The target is a response regulatory domain-containing protein from Desulfuromonas sp., possibly a single domain of it.

Target sequence: MSSKKLKIMIVEDEKSVRESHTWFFEDLGNEVIFGEVPFSCDVWKGYSCTRNAPCADVLIIDHHLPGMKGLEFLADLKTKGCKRPFSNVLLISGDTTSIDMDKAKEIGVTVVQKPMEIEFLEAWLKNIKRPDDRQLNSIYLKSNKSDPN

Starting binder sequence: MEEIQKELFRKFRNAFIKYKKLLFDYGIVKEVKFEIKIEDGKLKVKVTIELLDGRDDEEYLEKIKKIGYVLRFFIYRLERIFEKYLEEVKEAED

Structure prediction before any mutation:
Amino acid sequence: MSSKKLKIMIVEDEKSVRESHTWFFEDLGNEVIFGEVPFSCDVWKGYSCTRNAPCADVLIIDHHLPGMKGLEFLADLKTKGCKRPFSNVLLISGDTTSIDMDKAKEIGVTVVQKPMEIEFLEAWLKNIKRPDDRQLNSIYLKSNKSDPN
Amino acid sequence: MEEIQKELFRKFRNAFIKYKKLLFDYGIVKEVKFEIKIEDGKLKVKVTIELLDGRDDEEYLEKIKKIGYVLRFFIYRLERIFEKYLEEVKEAED
Repeated sequence: MSSKKLKIMIVEDEKSVRESHTWFFEDLGNEVIFGEVPFSCDVWKGYSCTRNAPCADVLIIDHHLPGMKGLEFLADLKTKGCKRPFSNVLLISGDTTSIDMDKAKEIGVTVVQKPMEIEFLEAWLKNIKRPDDRQLNSIYLKSNKSDPN
Repeated sequence: MEEIQKELFRKFRNAFIKYKKLLFDYGIVKEVKFEIKIEDGKLKVKVTIELLDGRDDEEYLEKIKKIGYVLRFFIYRLERIFEKYLEEVKEAED
């Protein structure tokens, strides 16, 4: 097993689920960044992405986000310049029967119904593509240092 | 050996404190009780959750399901803590 730490982005608007997922991936030795929405993503803001590298190795994203469906956001990412490996994306939903599975397959993301089995998460993480020496963009879902409050 | 075991129970307590808060944040939990036993080298965990009652609306039922989901991660974390403890005990014996 590669010992290289992954950078995992979690997009989940419910605090207790978000924190449970965060601690799970951290316990496995990975770096986690998280938020309710991907605030710093240009595509989320309605623009194209001009970055030259992915912002994280892995994306775990809920389908039901404030203001947009997760699958729609992933489609936008794919067409608007995002460099993330979409095979390393997990789209999580409480009702997968409402998800356009043909679209998800076209994008290349994995769809999973809540509640997930932890054994699935462990196995999925072990089998994802790991970046070689690729650099990742720095991305922060919040900043405390320049906030005047 | 004694220091390794003290650290185990400190980690268990810290995990319980964190997850107890997550459970209470749903606003429908009255009480959480937590019992841990180590028997024959295996971890046994019992969690008892008393809910505020008198509701059967969709929001309440969804919160119950989410509490169950969060508990799965709590149990997993305890098992990971215990696995690391067993590894440390093994290394100390070498």

All structures and changes in binding described here are computed predictions, not laboratory measurements.

Is the predicted effect of the binder edit Tyr76→Arg on affinity positive, negative, or null?

Prediction: Positive. On the binder's second helix, Tyr76 lies against the target's Phe24, Ile118 and Glu122, hydrogen bonding to the glutamate. Arginine loses Phe24 but makes a salt bridge to Glu122, as does the binder's Arg80. Charge pairing probably explains the gain, and this mutant replaces the starting design as the running best.

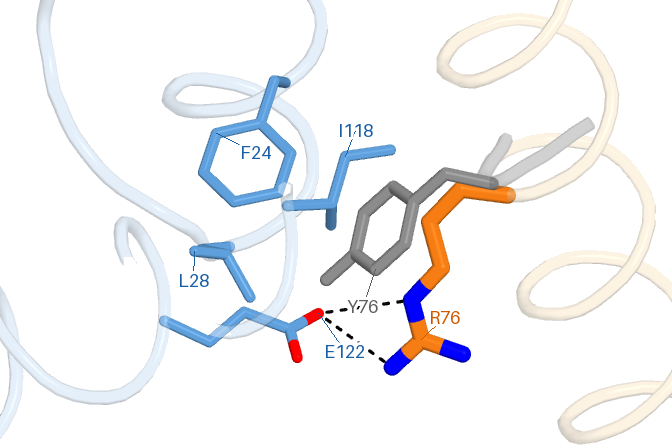
Tyr76→Arg near target Phe24, Leu28, Ile118 and Glu122, with the old side chain gray, the new one orange and target residues blue. In every panel, a dashed line is a polar contact in that particular model; the text counts only contacts that most of the models share.

Would one anticipate the Arg77→His mutant to bind less well than the running best?

Prediction: Yes, much weaker binding is anticipated. Arg77, on the second helix, forms a salt bridge with the target's Asp27. With histidine, the binder cannot be placed reliably. This shorter, mostly neutral side chain probably cannot sustain the pairing.

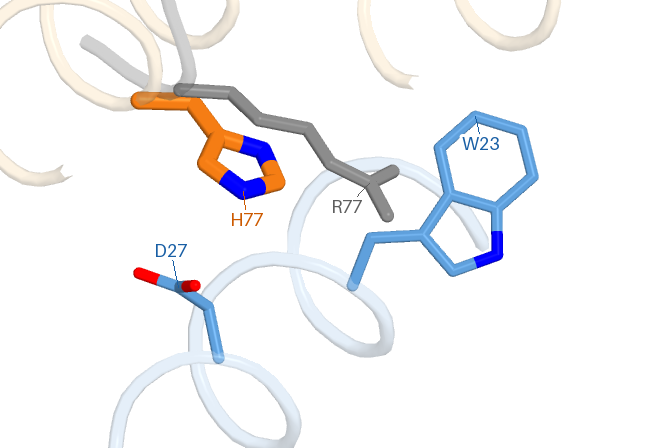
Arg77→His near target Trp23 and Asp27.

Would the Arg80→Phe mutant be preferred over the running best for engaging the target?

Prediction: Yes, it is expected to bind better. Arg80, further along the second helix, touches the target's Leu28 and pairs with Glu122. Phenylalanine gives up that salt bridge and settles against the target's Phe24, Asp27 and Leu28, while binder Arg77 gains contact with target Trp23. A nonpolar ring seems to suit this largely hydrophobic patch. The edit joins Arg76 in the running best.

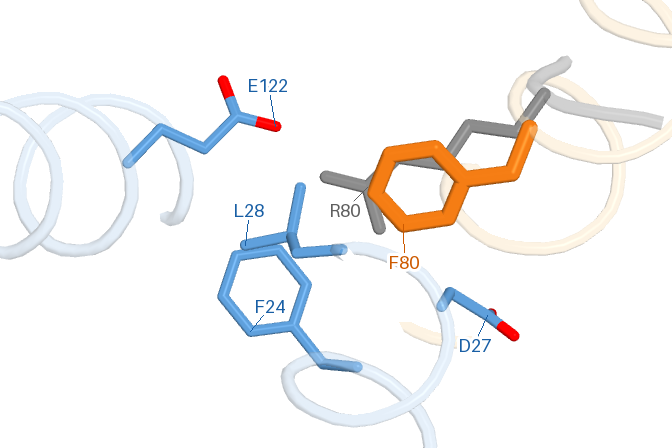
Arg80→Phe near target Phe24, Asp27, Leu28 and Glu122.

Does Leu22→His have a positive, negative, or null effect on predicted affinity?

Prediction: Essentially null. Leu22, on the binder's first helix, rests against the target's Ser16, Glu19 and Trp23, with a backbone hydrogen bond to Ser16. Histidine keeps those neighbors, reaches Lys15 and hydrogen bonds to Glu19 instead. The exchanges appear to balance, and leucine stays.

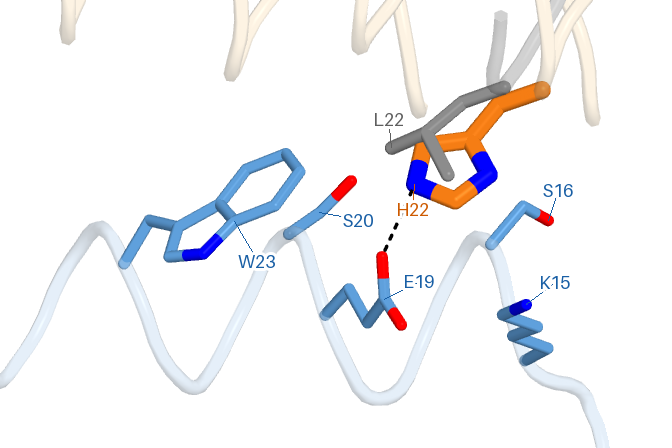
Leu22→His near target Lys15, Ser16, Glu19, Ser20 and Trp23.

Should weaker binding be anticipated for Phe73→Lys than for the running best?

Prediction: Yes, far weaker. Phe73 extends from the second helix into a site formed by the target's Ser20, His21, Phe24, Ile118 and Leu121. The lysine mutant has no dependable modelled binding arrangement. Burying a charge among these largely nonpolar neighbors is probably costly.

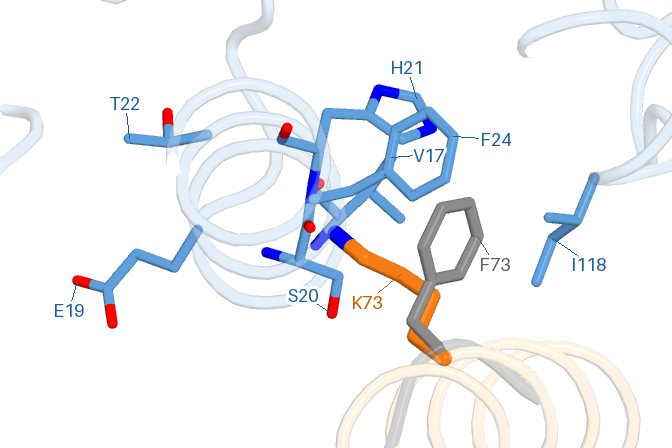
Phe73→Lys laid onto the earlier design's pose, near target residues including Ser20, His21, Phe24 and Ile118.

Would Tyr69→Phe be favored over the running best for engaging the target?

Prediction: No, the running best is expected to bind far better. Tyr69, on the second helix, contacts the target's Val17, His21, Pro115 and Met116, and hydrogen bonds to His21. Removing its hydroxyl removes that bond and the Met116 contact. The binder's contacts around target Ser16 also shift, suggesting that the hydroxyl helps seat the whole interface.

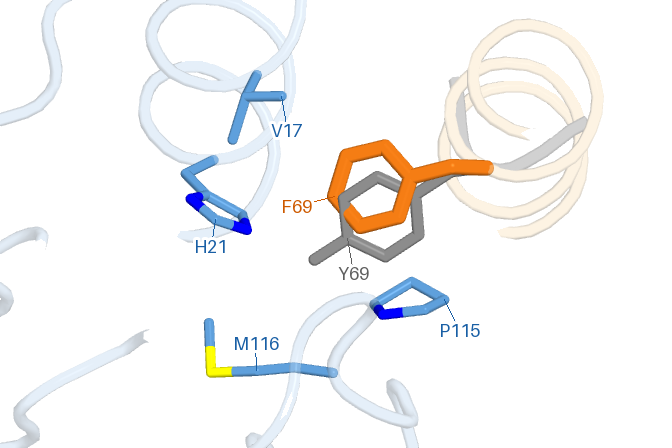
Tyr69→Phe near target Val17, His21, Pro115 and Met116.

Is the predicted effect of Tyr69→Ile on affinity positive, negative, or null?

Prediction: Strongly negative. Of the tyrosine's target partners, the shorter, branched isoleucine retains only Pro115, although binder Lys66 now touches target Val17. Both replacements lack the hydrogen bond to His21, so hydrophobic bulk alone appears insufficient here.

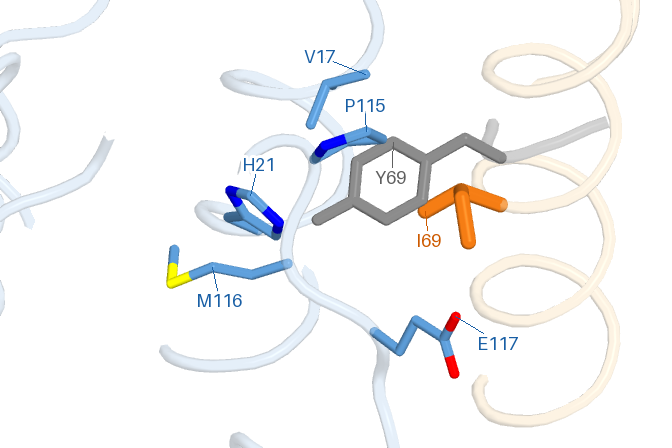
Tyr69→Ile near target Val17, His21, Pro115, Met116 and Glu117.

Would one anticipate Tyr26→Trp to bind less well than the running best?

Prediction: Yes, weaker binding is anticipated. Tyr26, on the first helix, lies against the target's Glu14 and Ser16 and hydrogen bonds to Glu14. Tryptophan preserves all of this. Binder Arg77 loses contact with target Trp23, but the contacts do not clearly explain the decline.

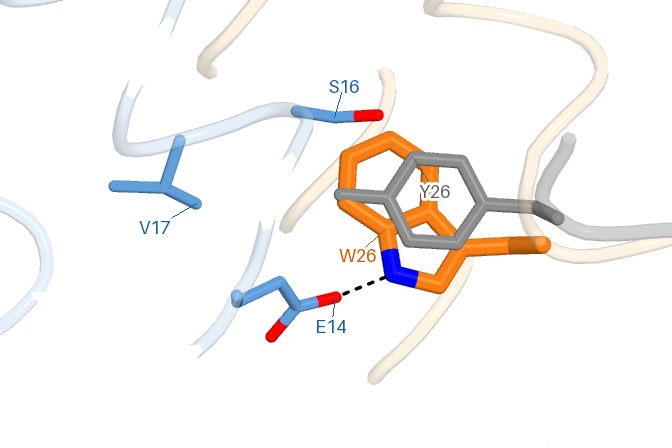
Tyr26→Trp near target Glu14, Ser16 and Val17.

Would the Arg72→Gln mutant be preferred over the running best?

Prediction: No; neither is expected to bind better. In the running best, Arg72 on the second helix forms a salt bridge with Glu117 in a target loop. Glutamine instead hydrogen bonds to the backbone of the target's Met116 and Ile118 and leans on Ile118. Neutral bonds apparently compensate for the lost charge pair. Arginine stays.

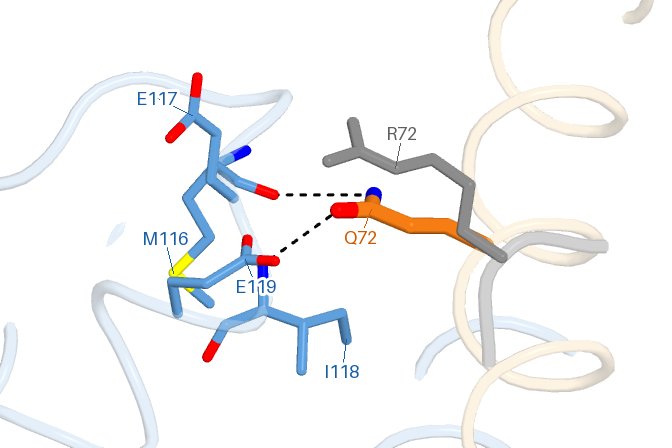
Arg72→Gln near target Met116, Glu117, Ile118 and Glu119.

Is the modelled effect of Phe73→Tyr on affinity positive, negative, or null?

Prediction: Negative, by a large margin. Tyrosine keeps all of phenylalanine's target neighbors and adds a hydrogen bond to His21. However, the target's Ser16 loses its backbone hydrogen bond with binder Leu22 and its contact with binder Val70. The hydroxyl may crowd the site and displace the binder. As with lysine, a polar group seems poorly tolerated here, even when it finds a partner.

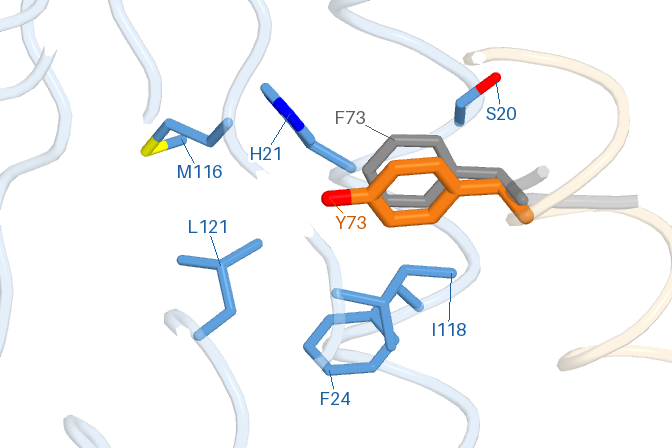
Phe73→Tyr near target Ser20, His21, Phe24, Met116, Ile118 and Leu121.

Would one expect Lys21→Gln to bind less well than the running best?

Prediction: No, comparable binding is anticipated. In the starting design, Lys21 on the first helix lies near the target's similarly charged Lys15. In the running best it has no persistent target contact, and neither does glutamine. There is probably little repulsion to relieve, and lysine stays.

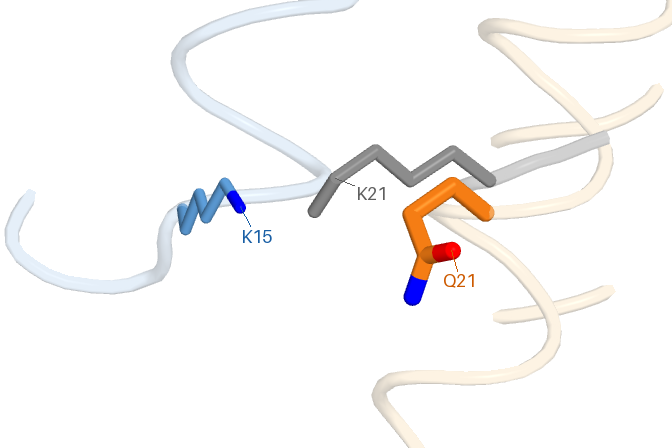
Lys21→Gln near target Lys15.

Would Arg77→His, now made alongside Phe80, be preferred over the running best?

Prediction: No, the running best is expected to bind much better. Arg77 here both pairs with the target's Asp27 and rests against Trp23. Histidine again leaves the binder's placement uncertain. The same result with either residue at position 80 supports a need for arginine's reach and charge.

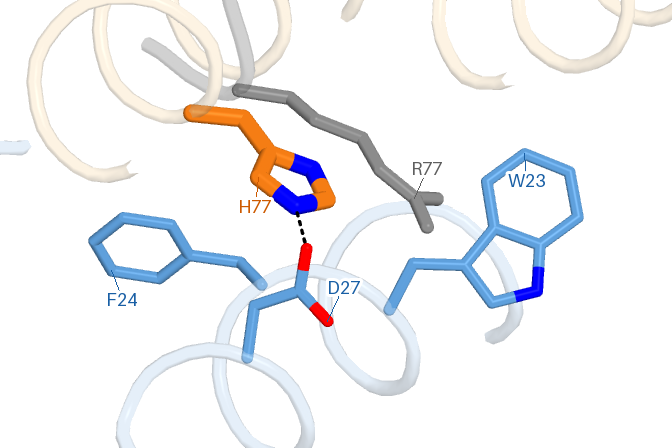
Arg77→His near target Trp23, Phe24 and Asp27.

Does Phe80→Tyr have a positive, negative, or null effect on predicted affinity?

Prediction: Negative. Tyrosine stays against the target's Asp27 and hydrogen bonds to its backbone, but loses phenylalanine's contacts with Phe24 and Leu28. The new bond apparently does not repay the lost nonpolar packing.

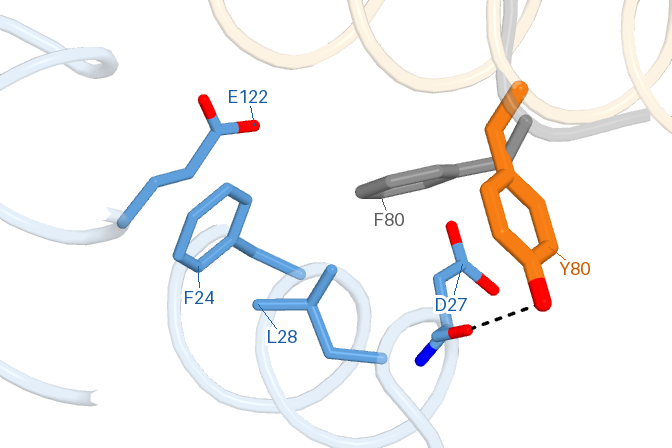
Phe80→Tyr near target Phe24, Asp27, Leu28 and Glu122.

Would one anticipate Val70→Ala to bind less well than the running best?

Prediction: Yes, much weaker binding is anticipated. Val70, on the second helix, touches only the target's Ser16, yet alanine leaves no trustworthy model of the complex. That modest contact hardly explains so large a loss. Valine may fill a critical gap or help hold the binder's helices in position.

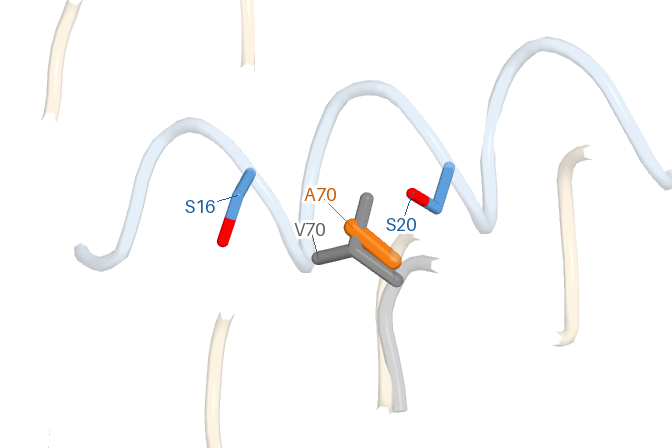
Val70→Ala near target Ser16 and Ser20.

Would Phe80→Asn be favored over the running best for engaging the target?

Prediction: No, the running best is expected to bind better. Small, polar asparagine only grazes the target's Asp27 and loses Phe24 and Leu28. Arginine, tyrosine and asparagine all trail phenylalanine here, consistent with a preference for a large, wholly nonpolar side chain.

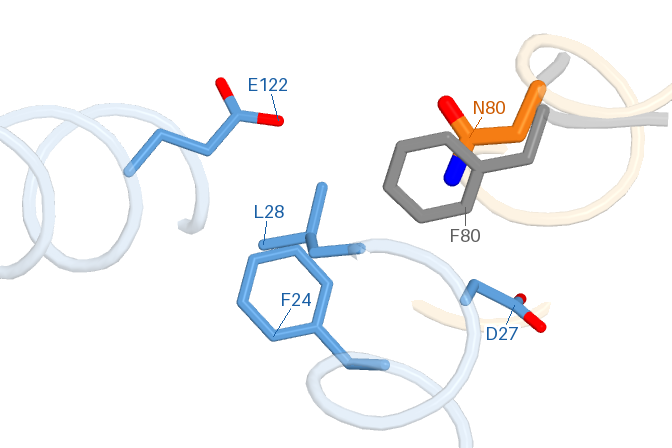
Phe80→Asn near target Phe24, Asp27, Leu28 and Glu122.

Is the predicted effect of Asp25→Asn on affinity positive, negative, or null?

Prediction: Positive. Asp25, on the first helix, forms a salt bridge with the target's Lys15, whereas asparagine hydrogen bonds to the target's Ser16. The neutral amide may fit better beside a surface that also carries the acidic Glu14 and Glu19. The gain comes despite binder Arg77 losing target Trp23, so that contact seems dispensable. Asn25 is carried into the running best.

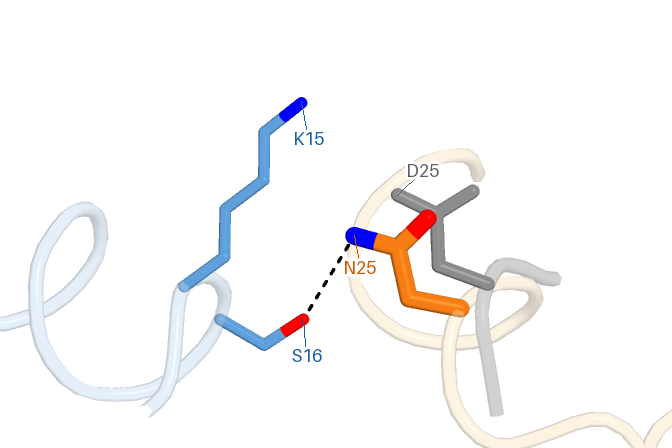
Asp25→Asn near target Lys15 and Ser16.

Should weaker binding be anticipated for Lys18→His than for the running best?

Prediction: No, comparable binding is anticipated. Lys18, on the first helix, lies against the target's Trp23, and histidine does the same. Either side chain seems able to cover the ring, and lysine stays.

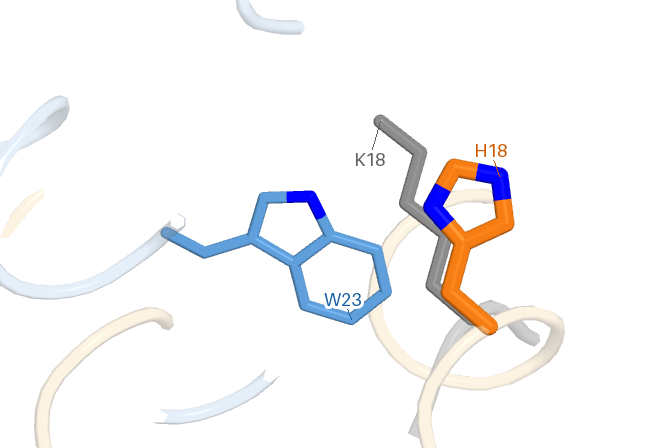
Lys18→His near target Trp23.

The best design overall is Asp25→Asn + Tyr76→Arg + Arg80→Phe. Its interface is modelled with confidence, and it is predicted to bind far better than the starting design.

Final binder sequence: MEEIQKELFRKFRNAFIKYKKLLFNYGIVKEVKFEIKIEDGKLKVKVTIELLDGRDDEEYLEKIKKIGYVLRFFIRRLEFIFEKYLEEVKEAED

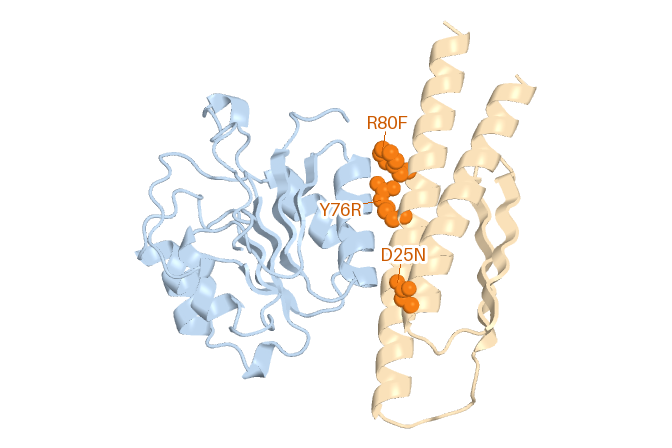
The final complex, with the target pale blue, the binder pale orange and the side chains that differ from the start as orange spheres.

For this target, the predictions favor a binder whose second helix presents Tyr69 to hydrogen bond with target His21, Val70 against target Ser16, and Phe73 in the largely nonpolar site by target Phe24, Ile118 and Leu121. They favor long, positive side chains at binder positions 76 and 77, pairing with the target's Glu122 and Asp27. Position 80 does best with phenylalanine, although in the final model it retains contact only with target Asp27, so its nonpolar packing is less certain.

On the first helix, the predictions favor neutral Asn25 bonding to target Ser16 and Tyr26 bonding to target Glu14. Binder positions 18, 21, 22 and 72 tolerate the replacements tried. The changes predicted to be most costly are removing the tyrosine at 69, shrinking 70, adding charge or a hydroxyl at 73, and placing histidine at 77. Tryptophan at 26 and polar groups at 80 are also disfavored, and an added hydrogen bond does not by itself mean better predicted binding.